Client: The target is a PqqD family protein from a candidate division KSB1 bacterium.

Target sequence: MFRRQRKFRREEVLAARPIQNPATSWEKDMNEEAVISIPRRDVWWVKLAAKIFSIPAERKLVLDRLGTEVWELCTGENTVKDLVEVFQKKHKLSPKQAETSMITYLNQMARRGLIGFLIKNNHDK

Starting minibinder: QSSNTPISEQKKVIRIVVSGMLKEFPGNENARRYFESALEDLEKIDSKEDLKEMAEGVLQKSEFLAALQ

Structure prediction before any mutation:
Amino acid sequence: MFRRQRKFRREEVLAARPIQNPATSWEKDMNEEAVISIPRRDVWWVKLAAKIFSIPAERKLVLDRLGTEVWELCTGENTVKDLVEVFQKKHKLSPKQAETSMITYLNQMARRGLIGFLIKNNHDK
Amino acid sequence: QSSNTPISEQKKVIRIVVSGMLKEFPGNENARRYFESALEDLEKIDSKEDLKEMAEGVLQKSEFLAALQ
């Protein structure tokens, strides 16, 4: 039952630097919301999977204003801690609410391939 | 549409994609860990909806890794 007895330490998660997927393109629409275009690679095994799973050649994802704010901060220069602090202050959340919400949201974006995380090794402290 | 494809055949397709990714990025330890973990998770999936979600994630990860090359 202890599926999370040891995972990444909190400090390791907070020090990671989210970065936008460089294969995407995006622009803001009339509502100040990001519209992200996610391409599909043009290789045979990707095409096979896309056919079987009905995945289009290009997907568009519209972020709401909150997601757009997070997305714009995923430059690779800001830590997760930095984003938590910005999010907490702007939305007047408790520290725990802000941290939990931000980490959950970033993980959702990462699972969708929208962002990755840059992690410094010990040599770059 | 692809909803008629059995789960076992859908799993075979995901294995083909993961194999292609592992061959495309042979020296990338982070990619290797990701895709090997995906293969382990794949064997536990028993719904077509979860398989489609995994396929979408794997394809998006491939796009991310290719753009970093």

Consultant: All structures and binding effects here are computed predictions, with no experimental measurement behind them.

Client: What does leucine in place of the binder's Gln10 do?

Consultant: It underperforms the starting design in silico. Gln10, on helix 1, rests against target Phe53. Leucine might seem a natural partner for an aromatic ring, yet this candidate has no reliable bound arrangement, so the cause is unclear.

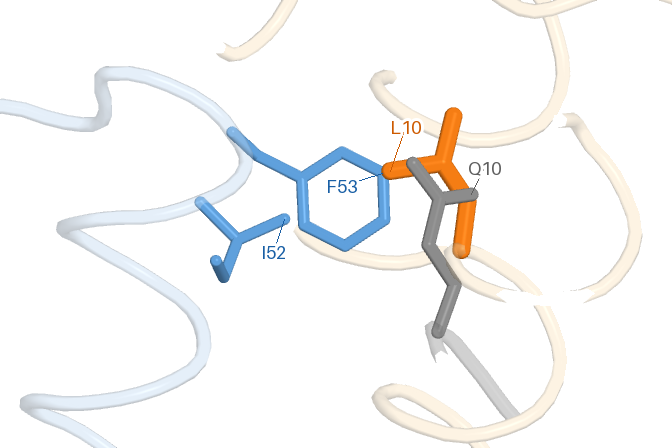
Leucine (orange) in place of Gln10 (gray), with target Ile52 and Phe53 in blue. Here and below, any dashes link polar atoms that lie close in one sampled model; the discussion ignores those that don't recur across predictions.

Client: How about tyrosine in place of Val17, with lysine in place of Gln60?

Consultant: Predicted binding is reduced, and the binder's placement becomes uncertain. Val17 meets target Trp45, while Gln60, on helix 3, touches target Arg59 and hydrogen-bonds to the backbone of Arg112. Tyrosine could crowd the tryptophan, or the arginines could repel lysine, but the effects cannot be separated.

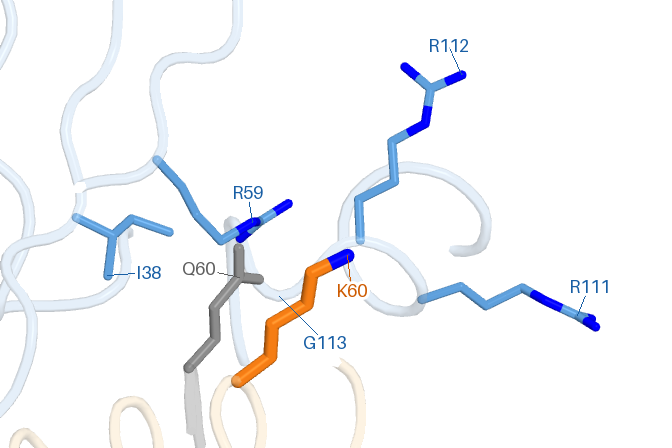
Lysine in place of Gln60, with target Arg59, Arg111 and Arg112.

Client: And tyrosine in place of Gln60, alone?

Consultant: Predicted binding is essentially unchanged. Tyrosine trades the bond to target Arg112 for one to the backbone of Pro56, and adds contact with Pro39, Arg40 and Ile55. Binder Ser2 meanwhile lets go of target Ile52 and Ser54, so gains and losses may cancel. The starting design remains the parent sequence.

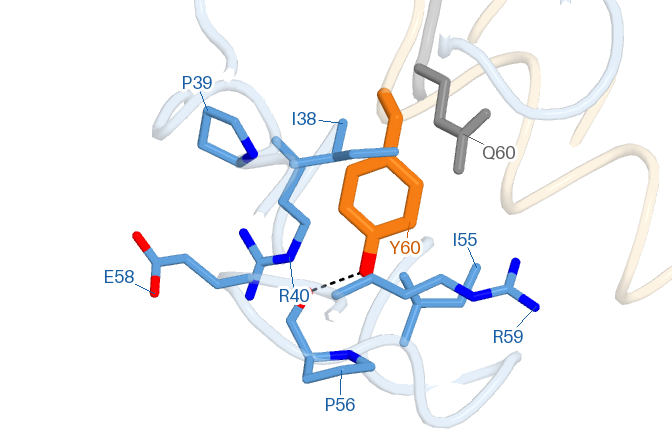
Tyrosine in place of Gln60, with target Ile38, Pro39, Pro56 and Arg59.

Client: What about glycine in place of Thr5?

Consultant: It comes out behind in the prediction, with no dependable docking. Thr5, in the binder's opening loop, leans on target Ile52. Glycine removes that side chain and may also make the loop too flexible.

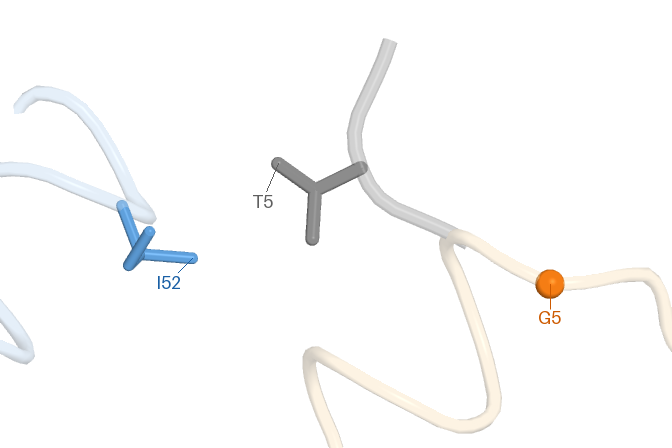
Glycine in place of Thr5, overlaid on the earlier pose beside target Ile52.

Client: Phenylalanine in place of Ser2?

Consultant: That is computed to be unfavorable. Ser2 hydrogen-bonds to target Ser54 and the backbone of Ile52. Phenylalanine brings bulk and no hydroxyl, which may suit this spot poorly, though the model cannot settle where the binder sits.

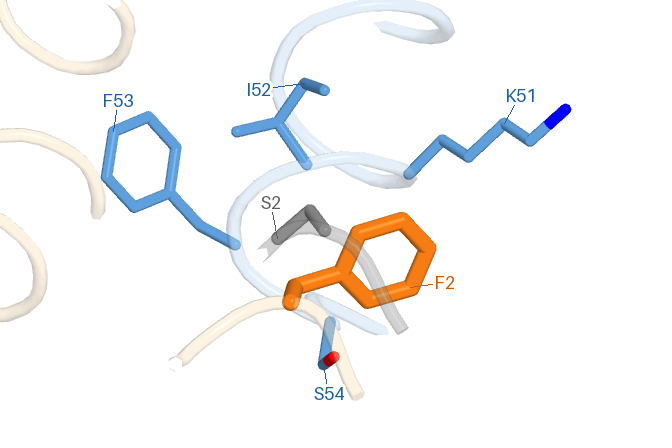
Phenylalanine in place of Ser2, with target Lys51 through Ser54.

Client: How does glutamine in place of Glu24 fare?

Consultant: It underperforms in silico and yields no trustworthy complex. Glu24, on helix 1, forms a salt bridge with target Arg41. Glutamine is similar in size but neutral, which suggests that the charge matters.

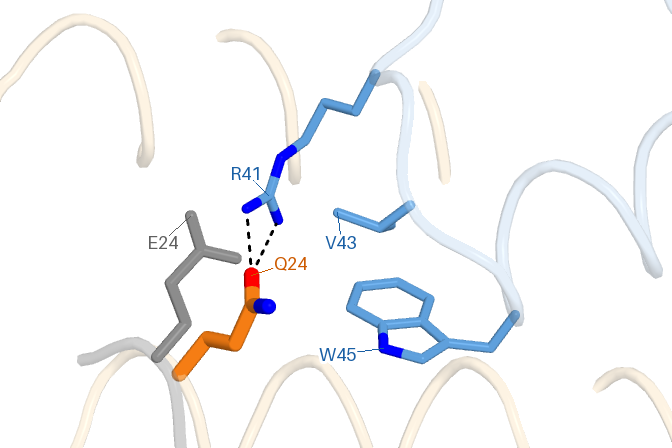
Glutamine in place of Glu24, with target Arg41, Val43 and Trp45.

Client: And phenylalanine in place of Leu59?

Consultant: Predicted binding is reduced. Leu59, on helix 3, nestles against target Val46, Ala49 and Ile55. A rigid ring may be too large for that hydrophobic patch, although its placement is too uncertain to show a clash.

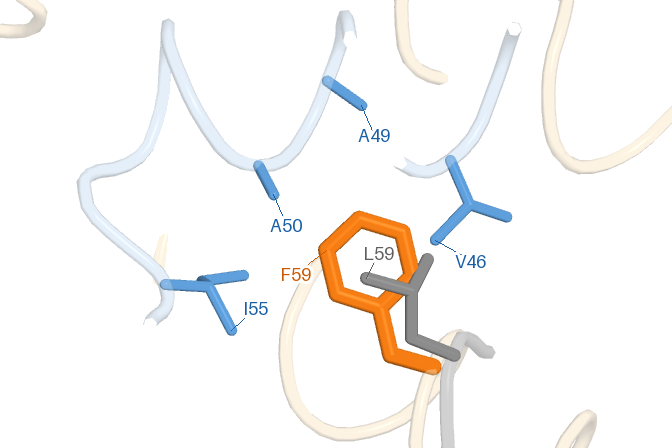
Phenylalanine in place of Leu59, with target Val46, Ala49, Ala50 and Ile55.

Client: What about glutamate in place of Gly57, together with methionine in place of Leu68?

Consultant: This candidate outperforms the parent sequence in silico by a wide margin. Gly57 only grazes target Arg111, whereas glutamate forms salt bridges with target Arg3 and Arg4. Binder Ser37 also gains a hydrogen bond to the Arg4 backbone. Further along helix 3, methionine touches target Pro22, as leucine does. Charge pairing is a plausible explanation, but neither substitution is tested alone. Both carry forward.

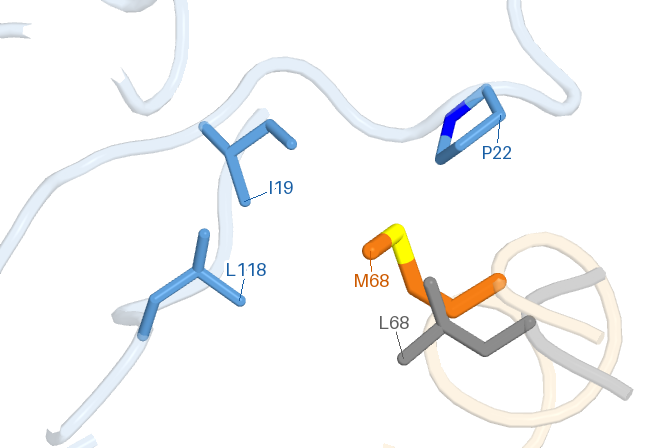
Methionine in place of Leu68, with target Ile19, Pro22 and Leu118.

Client: On that background, asparagine in place of Gly20?

Consultant: It comes out ahead in the prediction and joins the parent sequence. Glycine scarcely reaches target Trp45, while asparagine lies against it. Covering more of the ring probably helps, and replacing a flexible glycine may also steady helix 1.

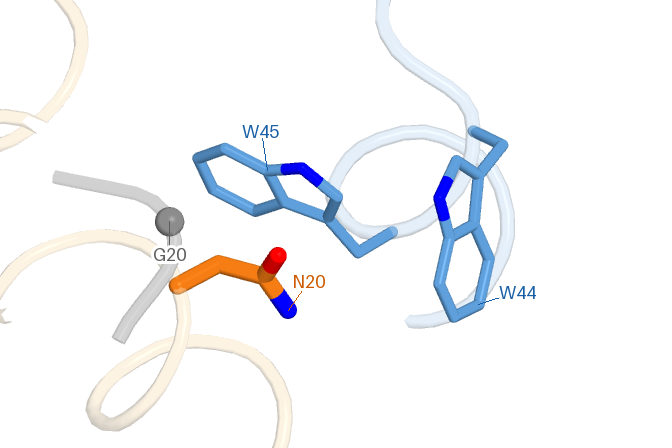
Asparagine in place of Gly20, with target Trp44 and Trp45.

Client: Tyrosine in place of Glu63, plus isoleucine in place of Leu65?

Consultant: The pair is computed to be unfavorable. Tyrosine contacts target Arg41, as glutamate does, and position 65 has no consistent target partner either way. Elsewhere, binder Leu59 loses target Ile55, and binder Ser2 loses its bond to the target backbone. Tyrosine's bulk or isoleucine's weaker helix preference could be responsible.

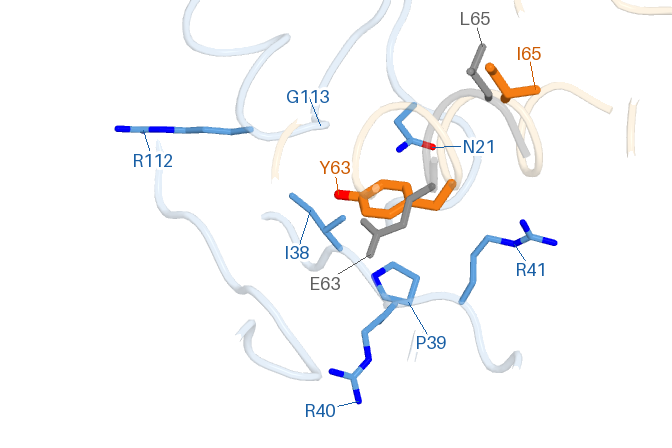
Tyrosine in place of Glu63 and isoleucine in place of Leu65, with target Asn21, Pro39 and Arg41.

Client: What about alanine in place of Glu63?

Consultant: Predicted binding is improved, so alanine stays. Glutamate lies against target Arg41, while alanine merely brushes Asn21, Pro39 and Arg41, and the same Ser2 bond disappears. The contacts do not explain the gain. Perhaps a small, helix-favoring residue is easier to accommodate here.

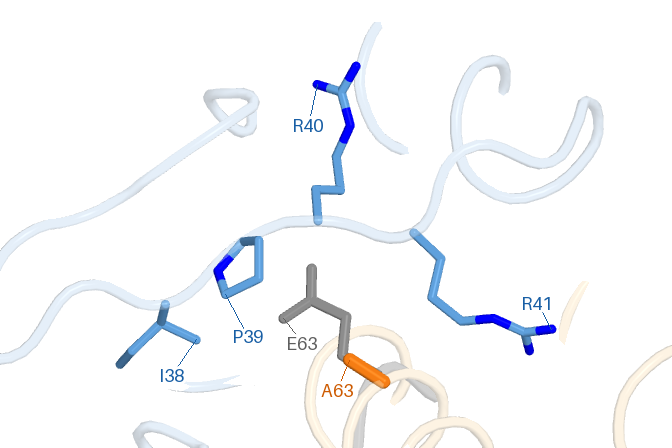
Alanine in place of Glu63, with target Ile38 through Arg41.

Client: Aspartate in place of Ile14, with serine in place of Tyr34?

Consultant: This candidate comes out far behind in the prediction, without a credible binding mode. Ile14 contacts target Phe53, and Tyr34, on helix 2, lies along target Arg4 and Gln5. Aspartate puts charge at a hydrophobic contact and serine removes a broad ring; either could be costly.

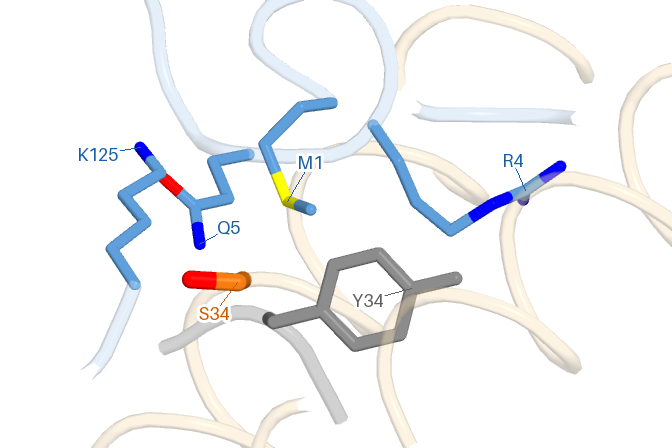
Serine in place of Tyr34, overlaid on the earlier pose with target Arg4 and Gln5.

Client: Leucine in place of Met54?

Consultant: It is about level in silico and is not kept. Both hydrophobic side chains only skim target Arg4 from helix 3. Binder Ser37 loses its bond to that arginine's backbone, with little apparent cost.

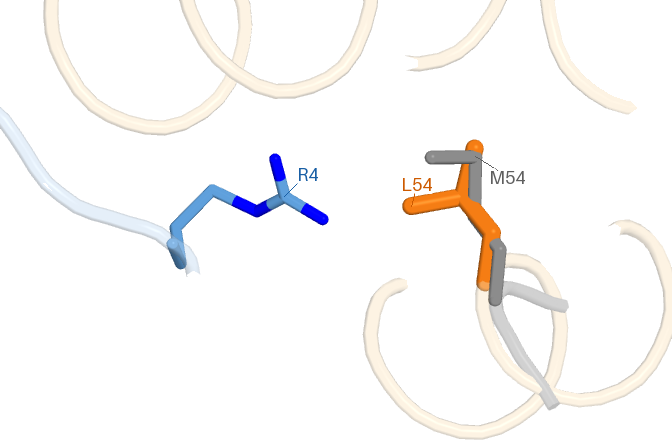
Leucine in place of Met54, with target Arg4.

Client: How about alanine in place of Leu65 and valine in place of Ala67?

Consultant: Predicted binding is sharply reduced. Position 65 gives up a faint contact with target Asp124. Ala67 fits against target Pro22 and Ala23, but valine retains only Ala23. Binder Ile16 also loses target Trp44, and binder Tyr34 and Ser37 lose target Arg4. Branched valine may displace the binder, or removing leucine may weaken its fold.

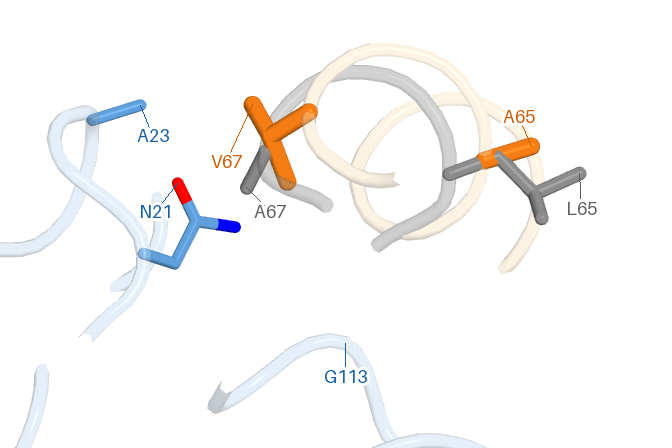
Valine in place of Ala67 and alanine in place of Leu65, with the old binder overlaid on the new pose near target Asn21, Ala23 and Gly113.

Client: Phenylalanine in place of Tyr34?

Consultant: Predicted binding is effectively unchanged, and tyrosine remains. The ring still meets target Arg4 but loses Gln5, suggesting that the hydroxyl contributes little.

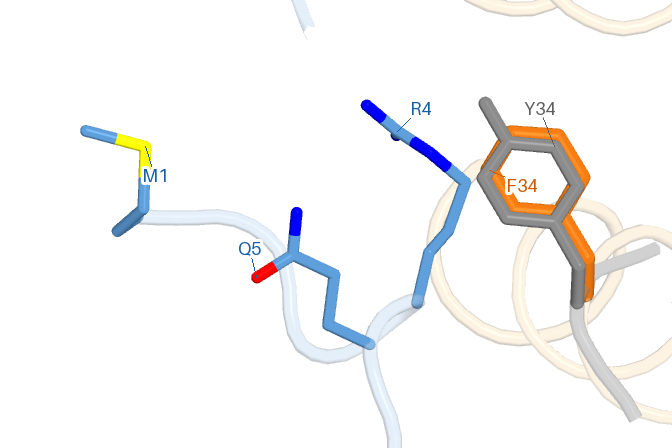
Phenylalanine in place of Tyr34, with target Met1, Arg4 and Gln5.

Client: What of proline in place of Asn20, with alanine in place of Gln60?

Consultant: Together they roughly tie with the parent sequence in the prediction, so the pair is set aside. Proline still touches target Trp45, though binder Met21 no longer does. Alanine gives up glutamine's hydrogen bond, which now goes to the backbone of target Gly113. Binder Val13 gains target Ile52, while binder Leu59 loses target Ile55. A tie can conceal opposing effects.

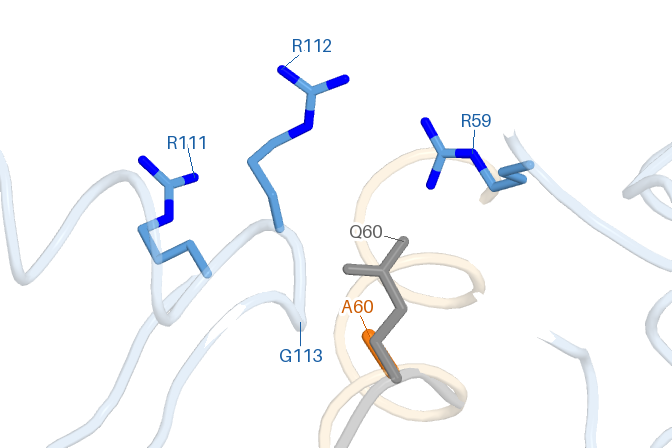
Alanine in place of Gln60, with target Arg59, Arg111, Arg112 and Gly113.

Client: Isoleucine in place of the binder's Lys52?

Consultant: That is computed to be about neutral, and lysine stays. From helix 3, lysine both touches target Phe53 and hydrogen-bonds to its backbone. Isoleucine keeps only the nonpolar contact, while binder Val13 gains contact with Phe53, possibly compensating.

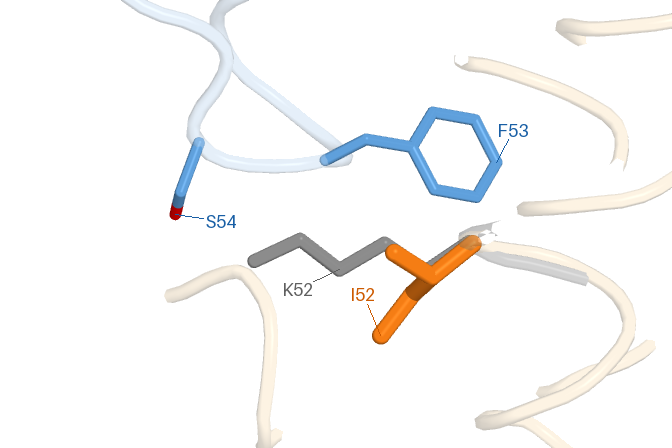
Isoleucine in place of Lys52, with target Phe53 and Ser54.

Client: And alanine in place of Gln60 by itself?

Consultant: It outperforms the parent sequence in silico and is adopted. Glutamine's contacts with target Arg112 and Gly113, including the hydrogen bond, give way to glancing ones along Ala110 through Gly113. That does not account for the gain, though alanine may stabilize the helix. The result also suggests that proline at 20, a likely helix breaker, offsets this benefit in the paired candidate.

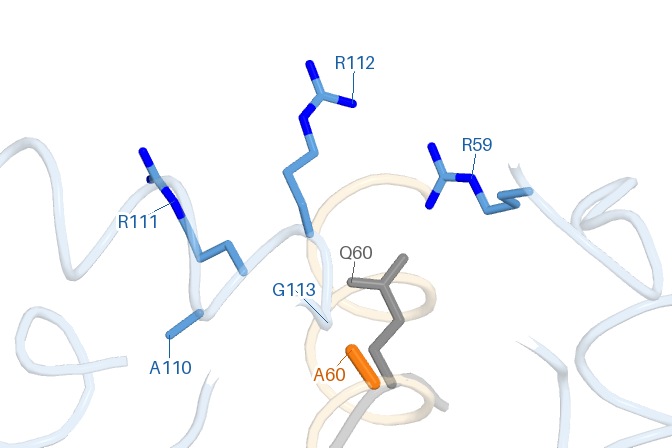
Alanine in place of Gln60, with target Arg59 and Ala110 through Gly113.

Client: Isoleucine in place of Leu59?

Consultant: Predicted binding is about the same, so leucine is retained. Both reach target Val46 and Ala49. Alongside the phenylalanine result, this suggests that size matters more here than branching.

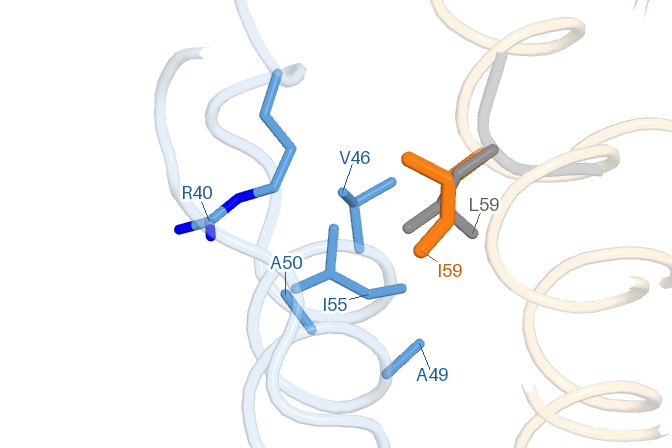
Isoleucine in place of Leu59, with target Val46, Ala49 and Ile55.

Client: Which design is best overall?

Consultant: It has asparagine at 20, glutamate at 57, alanine at 60 and 63, and methionine at 68. It comes out far ahead of the start in the prediction, with a confidently modelled interface.

Final sequence: QSSNTPISEQKKVIRIVVSNMLKEFPGNENARRYFESALEDLEKIDSKEDLKEMAEEVLAKSAFLAAMQ

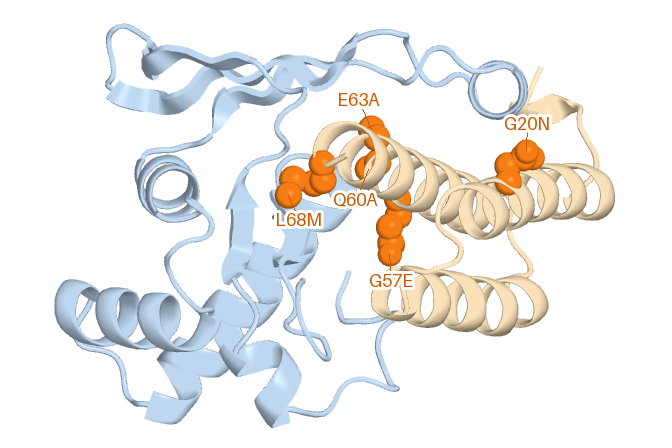
The final complex, with the target pale blue, the binder pale orange and side chains that differ from the start as orange spheres.

Client: So what does this target want from a binder?

Consultant: The predictions favor hydrophobic cover for the target helix running from Trp44 to Phe53. The binder supplies it through Val13, Ile14, Ile16, Val17, Met21 and a leucine-sized residue at 59, with Asn20 against target Trp45 and Gln10 against target Phe53. Small hydroxyl-bearing residues at binder positions 2 and 5 appear worth keeping.

They also favor acidic side chains at 24, facing target Arg41, and probably at 57, facing target Arg3 and Arg4, although that gain comes jointly with Met68. Alanine is preferred at 60 and 63 despite making little contact. Binder Phe64, Ala67 and Met68 gather around target Pro22, and either tyrosine or phenylalanine serves at 34.

The predictions argue against phenylalanine at 2 or 59, glycine at 5, leucine at 10 and neutralizing Glu24. On paired evidence only, they most strongly disfavor aspartate at 14 with serine at 34, and alanine at 65 with valine at 67.